# Nanobody replacements against Cas2

The target is the CRISPR-associated endoribonuclease Cas2 from Pyrococcus furiosus.

Target sequence: MYIVVVYDVGVERVNKVKKFLRMHLNWVQNSVFEGEVTLAEFERIKEGLKKIIDENSDSVIIYKLRSMPPRETLGIEKNPIEEII

Starting nanobody, numbered sequentially along the chain: QVQLQESGGGLVQAGGSLRLSCTTSGFTSSNFLMSWFRQAPGEEREFVGEILNVLGLTRYADSVKGRFTISRDNAKNTFYLQMNSLKTEDTAVYYCARLGFAVFSGDNESDYDPWGQGTQVTVSS

Backbone model:
Amino acid sequence: MYIVVVYDVGVERVNKVKKFLRMHLNWVQNSVFEGEVTLAEFERIKEGLKKIIDENSDSVIIYKLRSMPPRETLGIEKNPIEEII
Amino acid sequence: QVQLQESGGGLVQAGGSLRLSCTTSGFTSSNFLMSWFRQAPGEEREFVGEILNVLGLTRYADSVKGRFTISRDNAKNTFYLQMNSLKTEDTAVYYCARLGFAVFSGDNESDYDPWGQGTQVTVSS
Repeated sequence: MYIVVVYDVGVERVNKVKKFLRMHLNWVQNSVFEGEVTLAEFERIKEGLKKIIDENSDSVIIYKLRSMPPRETLGIEKNPIEEII
Repeated sequence: QVQLQESGGGLVQAGGSLRLSCTTSGFTSSNFLMSWFRQAPGEEREFVGEILNVLGLTRYADSVKGRFTISRDNAKNTFYLQMNSLKTEDTAVYYCARLGFAVFSGDNESDYDPWGQGTQVTVSS
């Protein structure tokens, strides 16, 4: 499955969230990561984020897609796996 | 104090168009998913479509893809469901709902809070 992760987390946790998401997904823009994942990877991402975020003040949305979204709908493209620089 | 209010429902002829509105208030973050659902008499609620507010990214049920469009006006705190080429099977109560505050995917109705009260759309032949 293809997912887009959008987050709004406190400054004291944002770097941990970014480091965690970089291990699994591709950076798209500020507070946005995306990538192809298996169901097992999806569950690991959810559980890992739960360990970092404060559920009372942080917001994270995982948006499920059937395929890679069009580039213009995700803003500025950053370092995709198949793109030549 | 988070509230959603639907409007714009009514009677329309098949092949016609109608625009529903969902006015929001009390939201404290721009990071949310806004979804439209519908429920015909005697049926379960059915997902219609959604918009990821931060990116404006939309997704639609196969039954409405190409005919319905979700848009937003952030200055008015309002989301729209533009319904074109309406069919009699589109007759239902339409609800808007916000995906709650936490890590989730928006697959389950229980993940949404709040819900609007619904607006009736009736498509006649």

Every structure here, and every verdict on whether binding rises, falls or holds, comes from computation rather than measurement.

## CDR3 along the target's helix and strand

The first candidate, S105T in CDR3, gives a predicted gain. The binder's Ser105 only grazes target Phe42, Ile62 and Lys64, whereas threonine rests against Phe42, in a helix. Its added methyl group probably suits the aromatic ring. Nearby, binder Ala102 gains a backbone hydrogen bond with target Val60. This design becomes the incumbent, the best so far and the base for the next candidate.

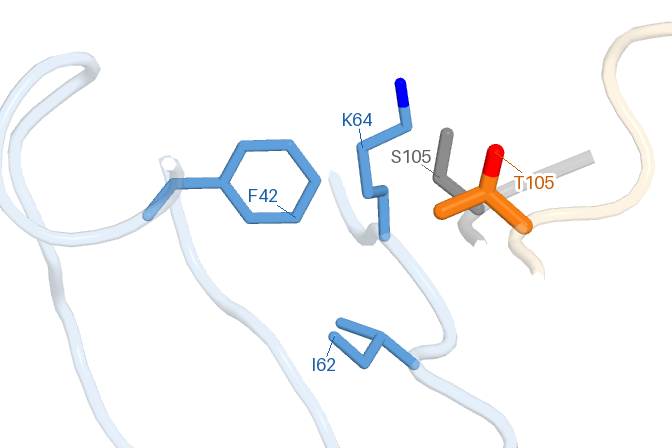
S105T beside target Phe42, Ile62 and Lys64, with the old side chain gray, the new one orange and target residues blue. In every panel, a dashed line is a polar contact in that particular model; a bond that most other predictions lack is treated as absent in the text.

With G100T/A102K, predicted affinity is lower, and both replacements are dropped. In the incumbent, binder Gly100 and Ala102 hydrogen-bond through their backbones to the target's Asp58–Val60 stretch. The candidate cannot be placed reliably on the target, so its contacts are unknown. Crowding at position 100 or the new charge at 102 might disturb this close approach.

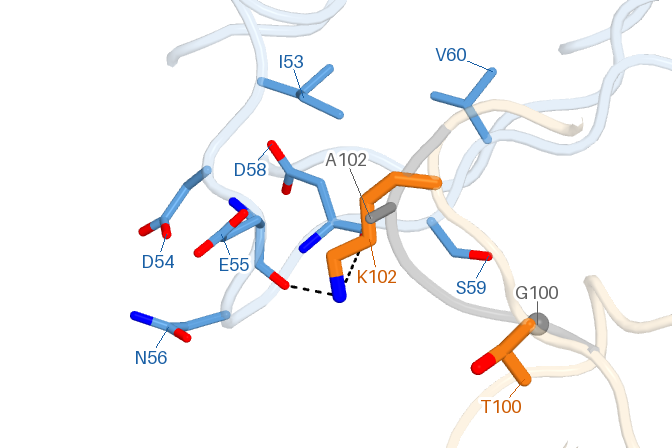
G100T/A102K beside target Ile53, Glu55, Asp58, Ser59 and Val60.

V103I is predicted to be harmless but no improvement, and is not kept. Binder Val103 lies against target Lys46, Leu49, Lys50, Ile53, Val60 and Ile62, a patch of aliphatic side chains and lysine stems. Isoleucine reaches all of these but Lys46, suggesting that either branched hydrophobic residue fits.

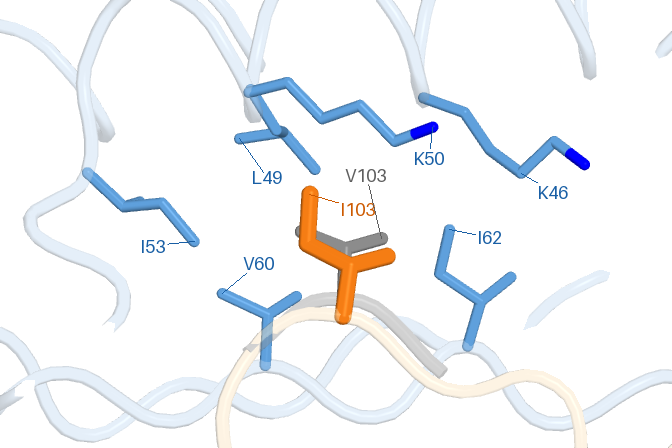
V103I among target Lys46, Leu49, Lys50, Ile53, Val60 and Ile62.

F32Y/V54I/F101G/F104S leaves predicted affinity about level, so the incumbent stays. Binder Tyr32 skims target Ile61 and binder Ile54 meets target Val6, as their predecessors do. The new Gly101 bonds through its backbone to target Ser59, and binder Glu50 gains a salt bridge to target Arg66, but binder Ser29 loses its bond to target Asp8. Ser104 retains the phenylalanine's backbone bonds to target Val60 and Ile62, so that position seems to work through its main chain.

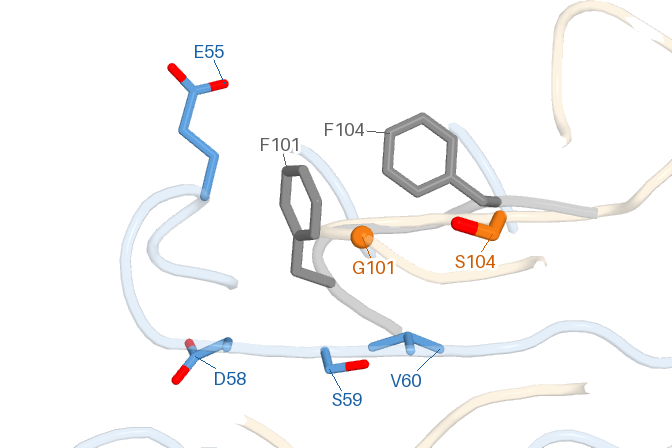
F101G/F104S with target Glu55, Asp58, Ser59 and Val60.

A102S makes essentially no predicted difference and is set aside. Like alanine, the binder's serine touches target Glu55 and pairs with the backbone of Val60, though the bond to Asp58 disappears. New backbone bonds from CDR2 to target Lys78 and Asn79 may compensate.

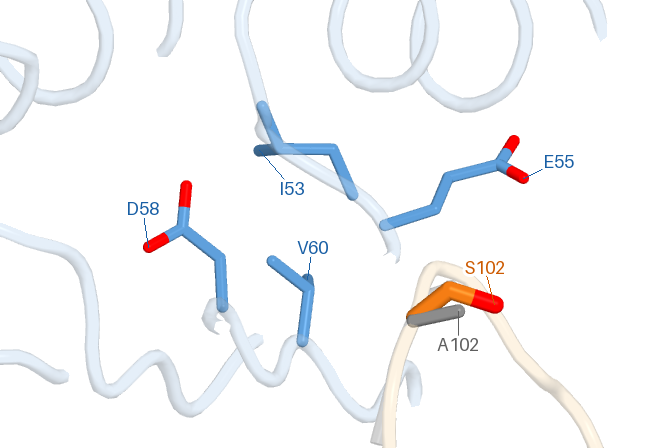
A102S near target Ile53, Glu55, Asp58 and Val60.

F32Y/V54I/V103I/T105S brings a predicted loss and is discarded. Binder positions 32 and 54 keep their contacts, and Ile103 stays in the hydrophobic patch. Ser105, however, only brushes target Phe42, and binder Ala102 loses its bond to target Val60. This mirrors the first candidate, making removal of the threonine the likeliest cause, although it is not isolated here.

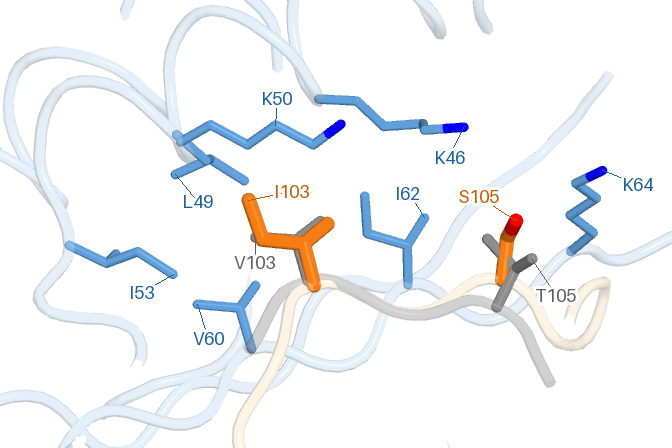
V103I/T105S with target Lys46, Leu49, Lys50, Ile53, Ile62 and Lys64.

For V54Y/A102M, predicted affinity is about unchanged, and the incumbent stands. Binder Tyr54 keeps valine's contact with target Val6 while adding Val32 and a hydrogen bond to the Asn30 backbone. The nanobody shifts, and its Met102 leaves target Glu55 for Lys50 and Ile53, which binder Val103 gives up. The larger side chains appear to redistribute contacts without net benefit.

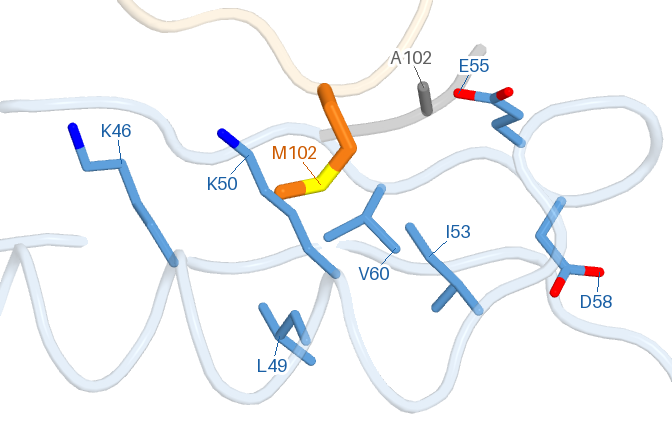
A102M near target Lys50, Ile53, Glu55 and Val60.

## CDR1 and CDR3 around the target's sheet

S30R/F101G is predicted to be helpful and becomes the incumbent. Binder position 30 has no lasting target contact before or after. Phe101 only skirts the target, while Gly101 forms backbone hydrogen bonds to target Ser59 and Val60. Binder Val103 also bonds to Val60, in place of Ala102. Glycine's flexibility may let the loop settle against the strand, but the replacements are not separated, and F101G also appears in an earlier neutral combination.

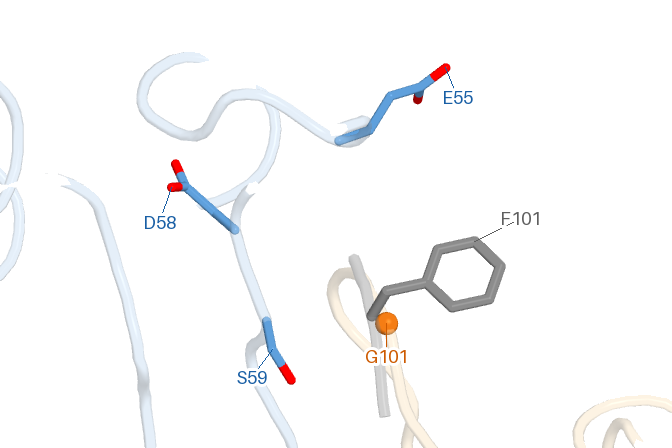
F101G beside target Glu55, Asp58 and Ser59.

V103I/F104S is neutral in the prediction and is not carried forward. Binder Ile103 trades target Lys46 for Leu49 and loses its backbone bond to Val60. Ser104 preserves the pairing with target Val60 and Ile62, again suggesting that the aromatic ring is dispensable.

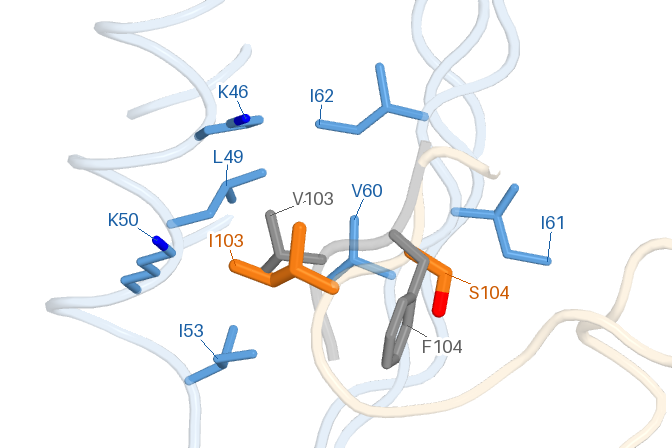
V103I/F104S with target Leu49, Lys50, Ile53, Val60, Ile61 and Ile62.

F32K/V103I lowers predicted affinity, leaving the incumbent in place. Binder Phe32 hardly reaches target Ile61, whereas Lys32 hydrogen-bonds to target Ser59. Ile103 covers more of the hydrophobic patch but loses its backbone bond. The nanobody shifts, breaking hydrogen bonds from its Ser29 and Asn31 to target Asp8, Val6 and Ser59. New CDR1 bonds apparently fail to compensate, perhaps because the lysine has no acidic partner.

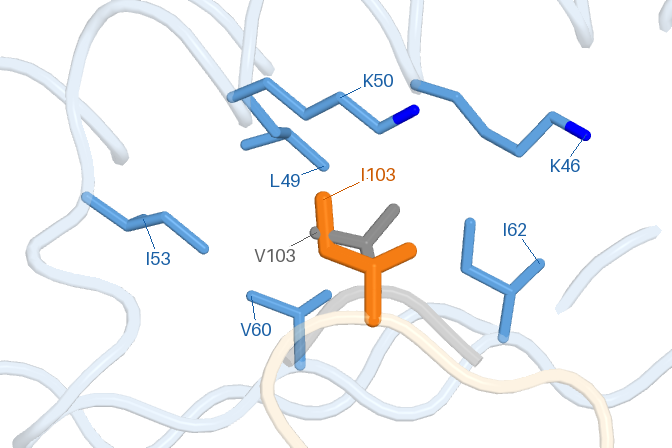
V103I against target Lys46, Leu49, Lys50, Ile53, Val60 and Ile62.

R30S/F32Y/N108S/E109L gives a slight predicted loss and is dropped. Binder positions 30, 108 and 109 make no persistent target contact in either design, and Tyr32 is as marginal as Phe32. Binder Val103 exchanges target Lys46 and Lys50 for Ile62, but the contacts offer no clear explanation.

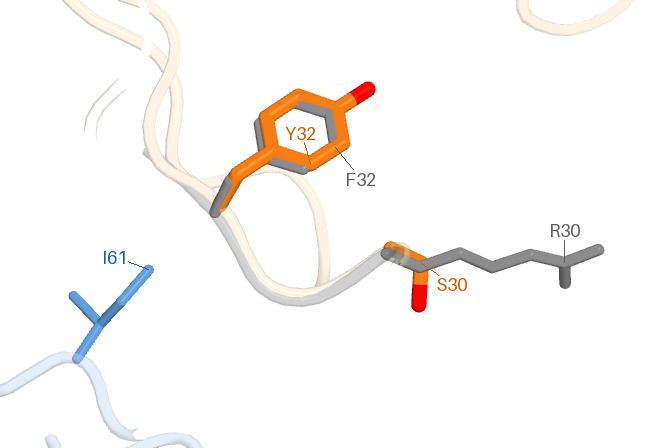
R30S/F32Y shown with target Ile61.

F32K/M34I/V103I/F104S produces a large predicted gain and is the new incumbent. In place of Phe32's faint contact, binder Lys32 now forms a salt bridge with target Asp8, which binder Ser29 releases. Binder Arg30 hydrogen-bonds to target Gln29 and the Asn30 backbone, while binder Asn31 moves its bond from the backbone of target Val6 to that of Tyr7. Ile103 sits against target Leu49, Lys50, Ile53 and Ile62, and Ser104 maintains the strand pairing.

The rearranged CDR1 is a plausible source of the gain, but no single replacement earns the credit, since V103I/F104S is neutral and F32K/V103I is a predicted loss. Binder position 34 makes no stable target contact as methionine or isoleucine. It might shape the loop from within, but it is not tested alone.

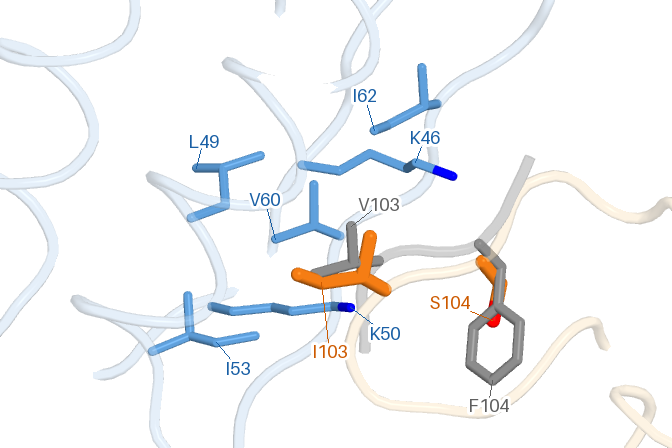
V103I/F104S among target Lys46, Leu49, Lys50, Ile53, Val60 and Ile62.

With A102N/I103F, predicted affinity is far lower, and neither replacement is kept. Binder Asn102 leaves target Glu55 and bonds to the backbones of Asp58 and Val60, while Phe103 touches more of the patch than isoleucine does. Yet binder Lys32 loses its salt bridge, Arg30 its bond to target Gln29, and Leu52 its contact with target Tyr63. A bulkier CDR3 may pull the other loops out of position, outweighing its local additions.

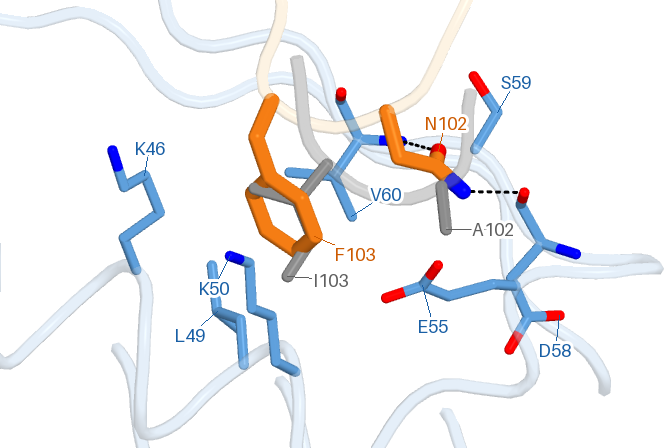
A102N/I103F near target Lys46, Leu49, Lys50, Glu55, Asp58 and Val60.

T28K/L33N is predicted to be very harmful, and the incumbent is retained. Binder Thr28 has no sustained target contact, but Leu33 lies against target Tyr63. No dependable binding arrangement emerges for the candidate. Putting a polar amide in place of that hydrophobic contact is the likelier cause, though the added lysine cannot be excluded.

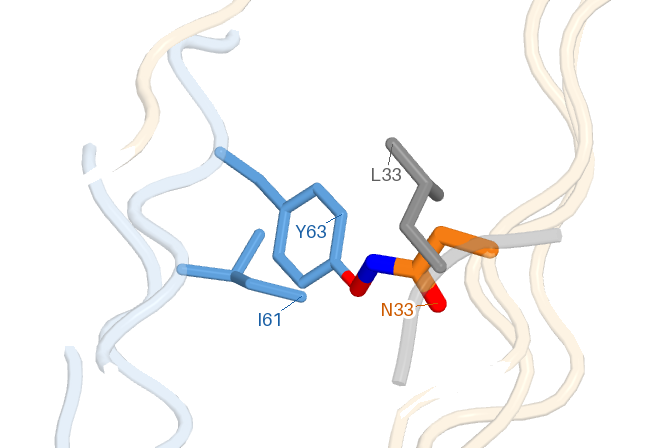
L33N beside target Ile61 and Tyr63.

## The whole interface

The best design overall carries S30R/F32K/M34I/F101G/V103I/F104S/S105T. Its predicted affinity is far higher than the starting nanobody's, and its interface is modelled with confidence.

Final sequence: QVQLQESGGGLVQAGGSLRLSCTTSGFTSRNKLISWFRQAPGEEREFVGEILNVLGLTRYADSVKGRFTISRDNAKNTFYLQMNSLKTEDTAVYYCARLGGAISTGDNESDYDPWGQGTQVTVSS

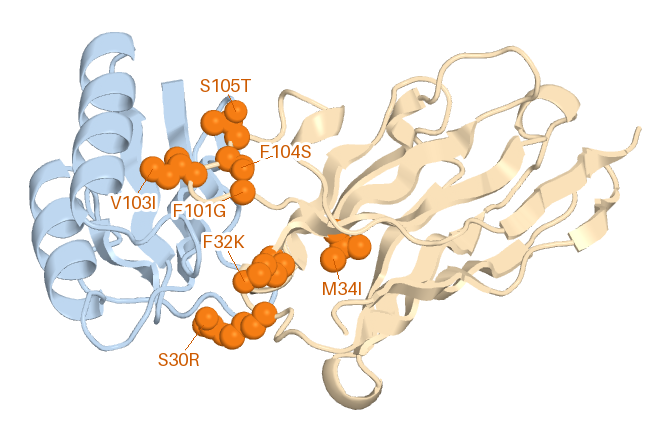
The final complex, with the target pale blue, the binder pale orange and side chains that differ from the start as orange spheres.

The predictions favor a CDR3 that pairs its backbone with target Val60 and Ile62 through binder positions 102 and 104, where alanine and serine suffice. Glycines at 100 and 101 precede this pairing. Binder position 103 suits valine or isoleucine against target Leu49, Lys50 and Ile53. Threonine is preferred to serine at 105, beside target Phe42, and binder Asp107 supplies an acidic partner for target Lys64.

Across the sheet, the favored design keeps binder Leu33, Leu52 and Leu57 around target Tyr63, with hydrogen bonds from binder Glu50 and Arg59. Its hydrophobic Val54 and Leu55 cover target Val6 and Val32. In CDR1, the predictions favor Lys32 when it reaches target Asp8, accompanied by binder Arg30 and Ile34.

The predictions argue against G100T/A102K, A102N/I103F and T28K/L33N, each judged only as a pair. More broadly, they discourage making the contact at binder position 33 polar, or adding CDR3 contacts at the expense of CDR1's hold on the target.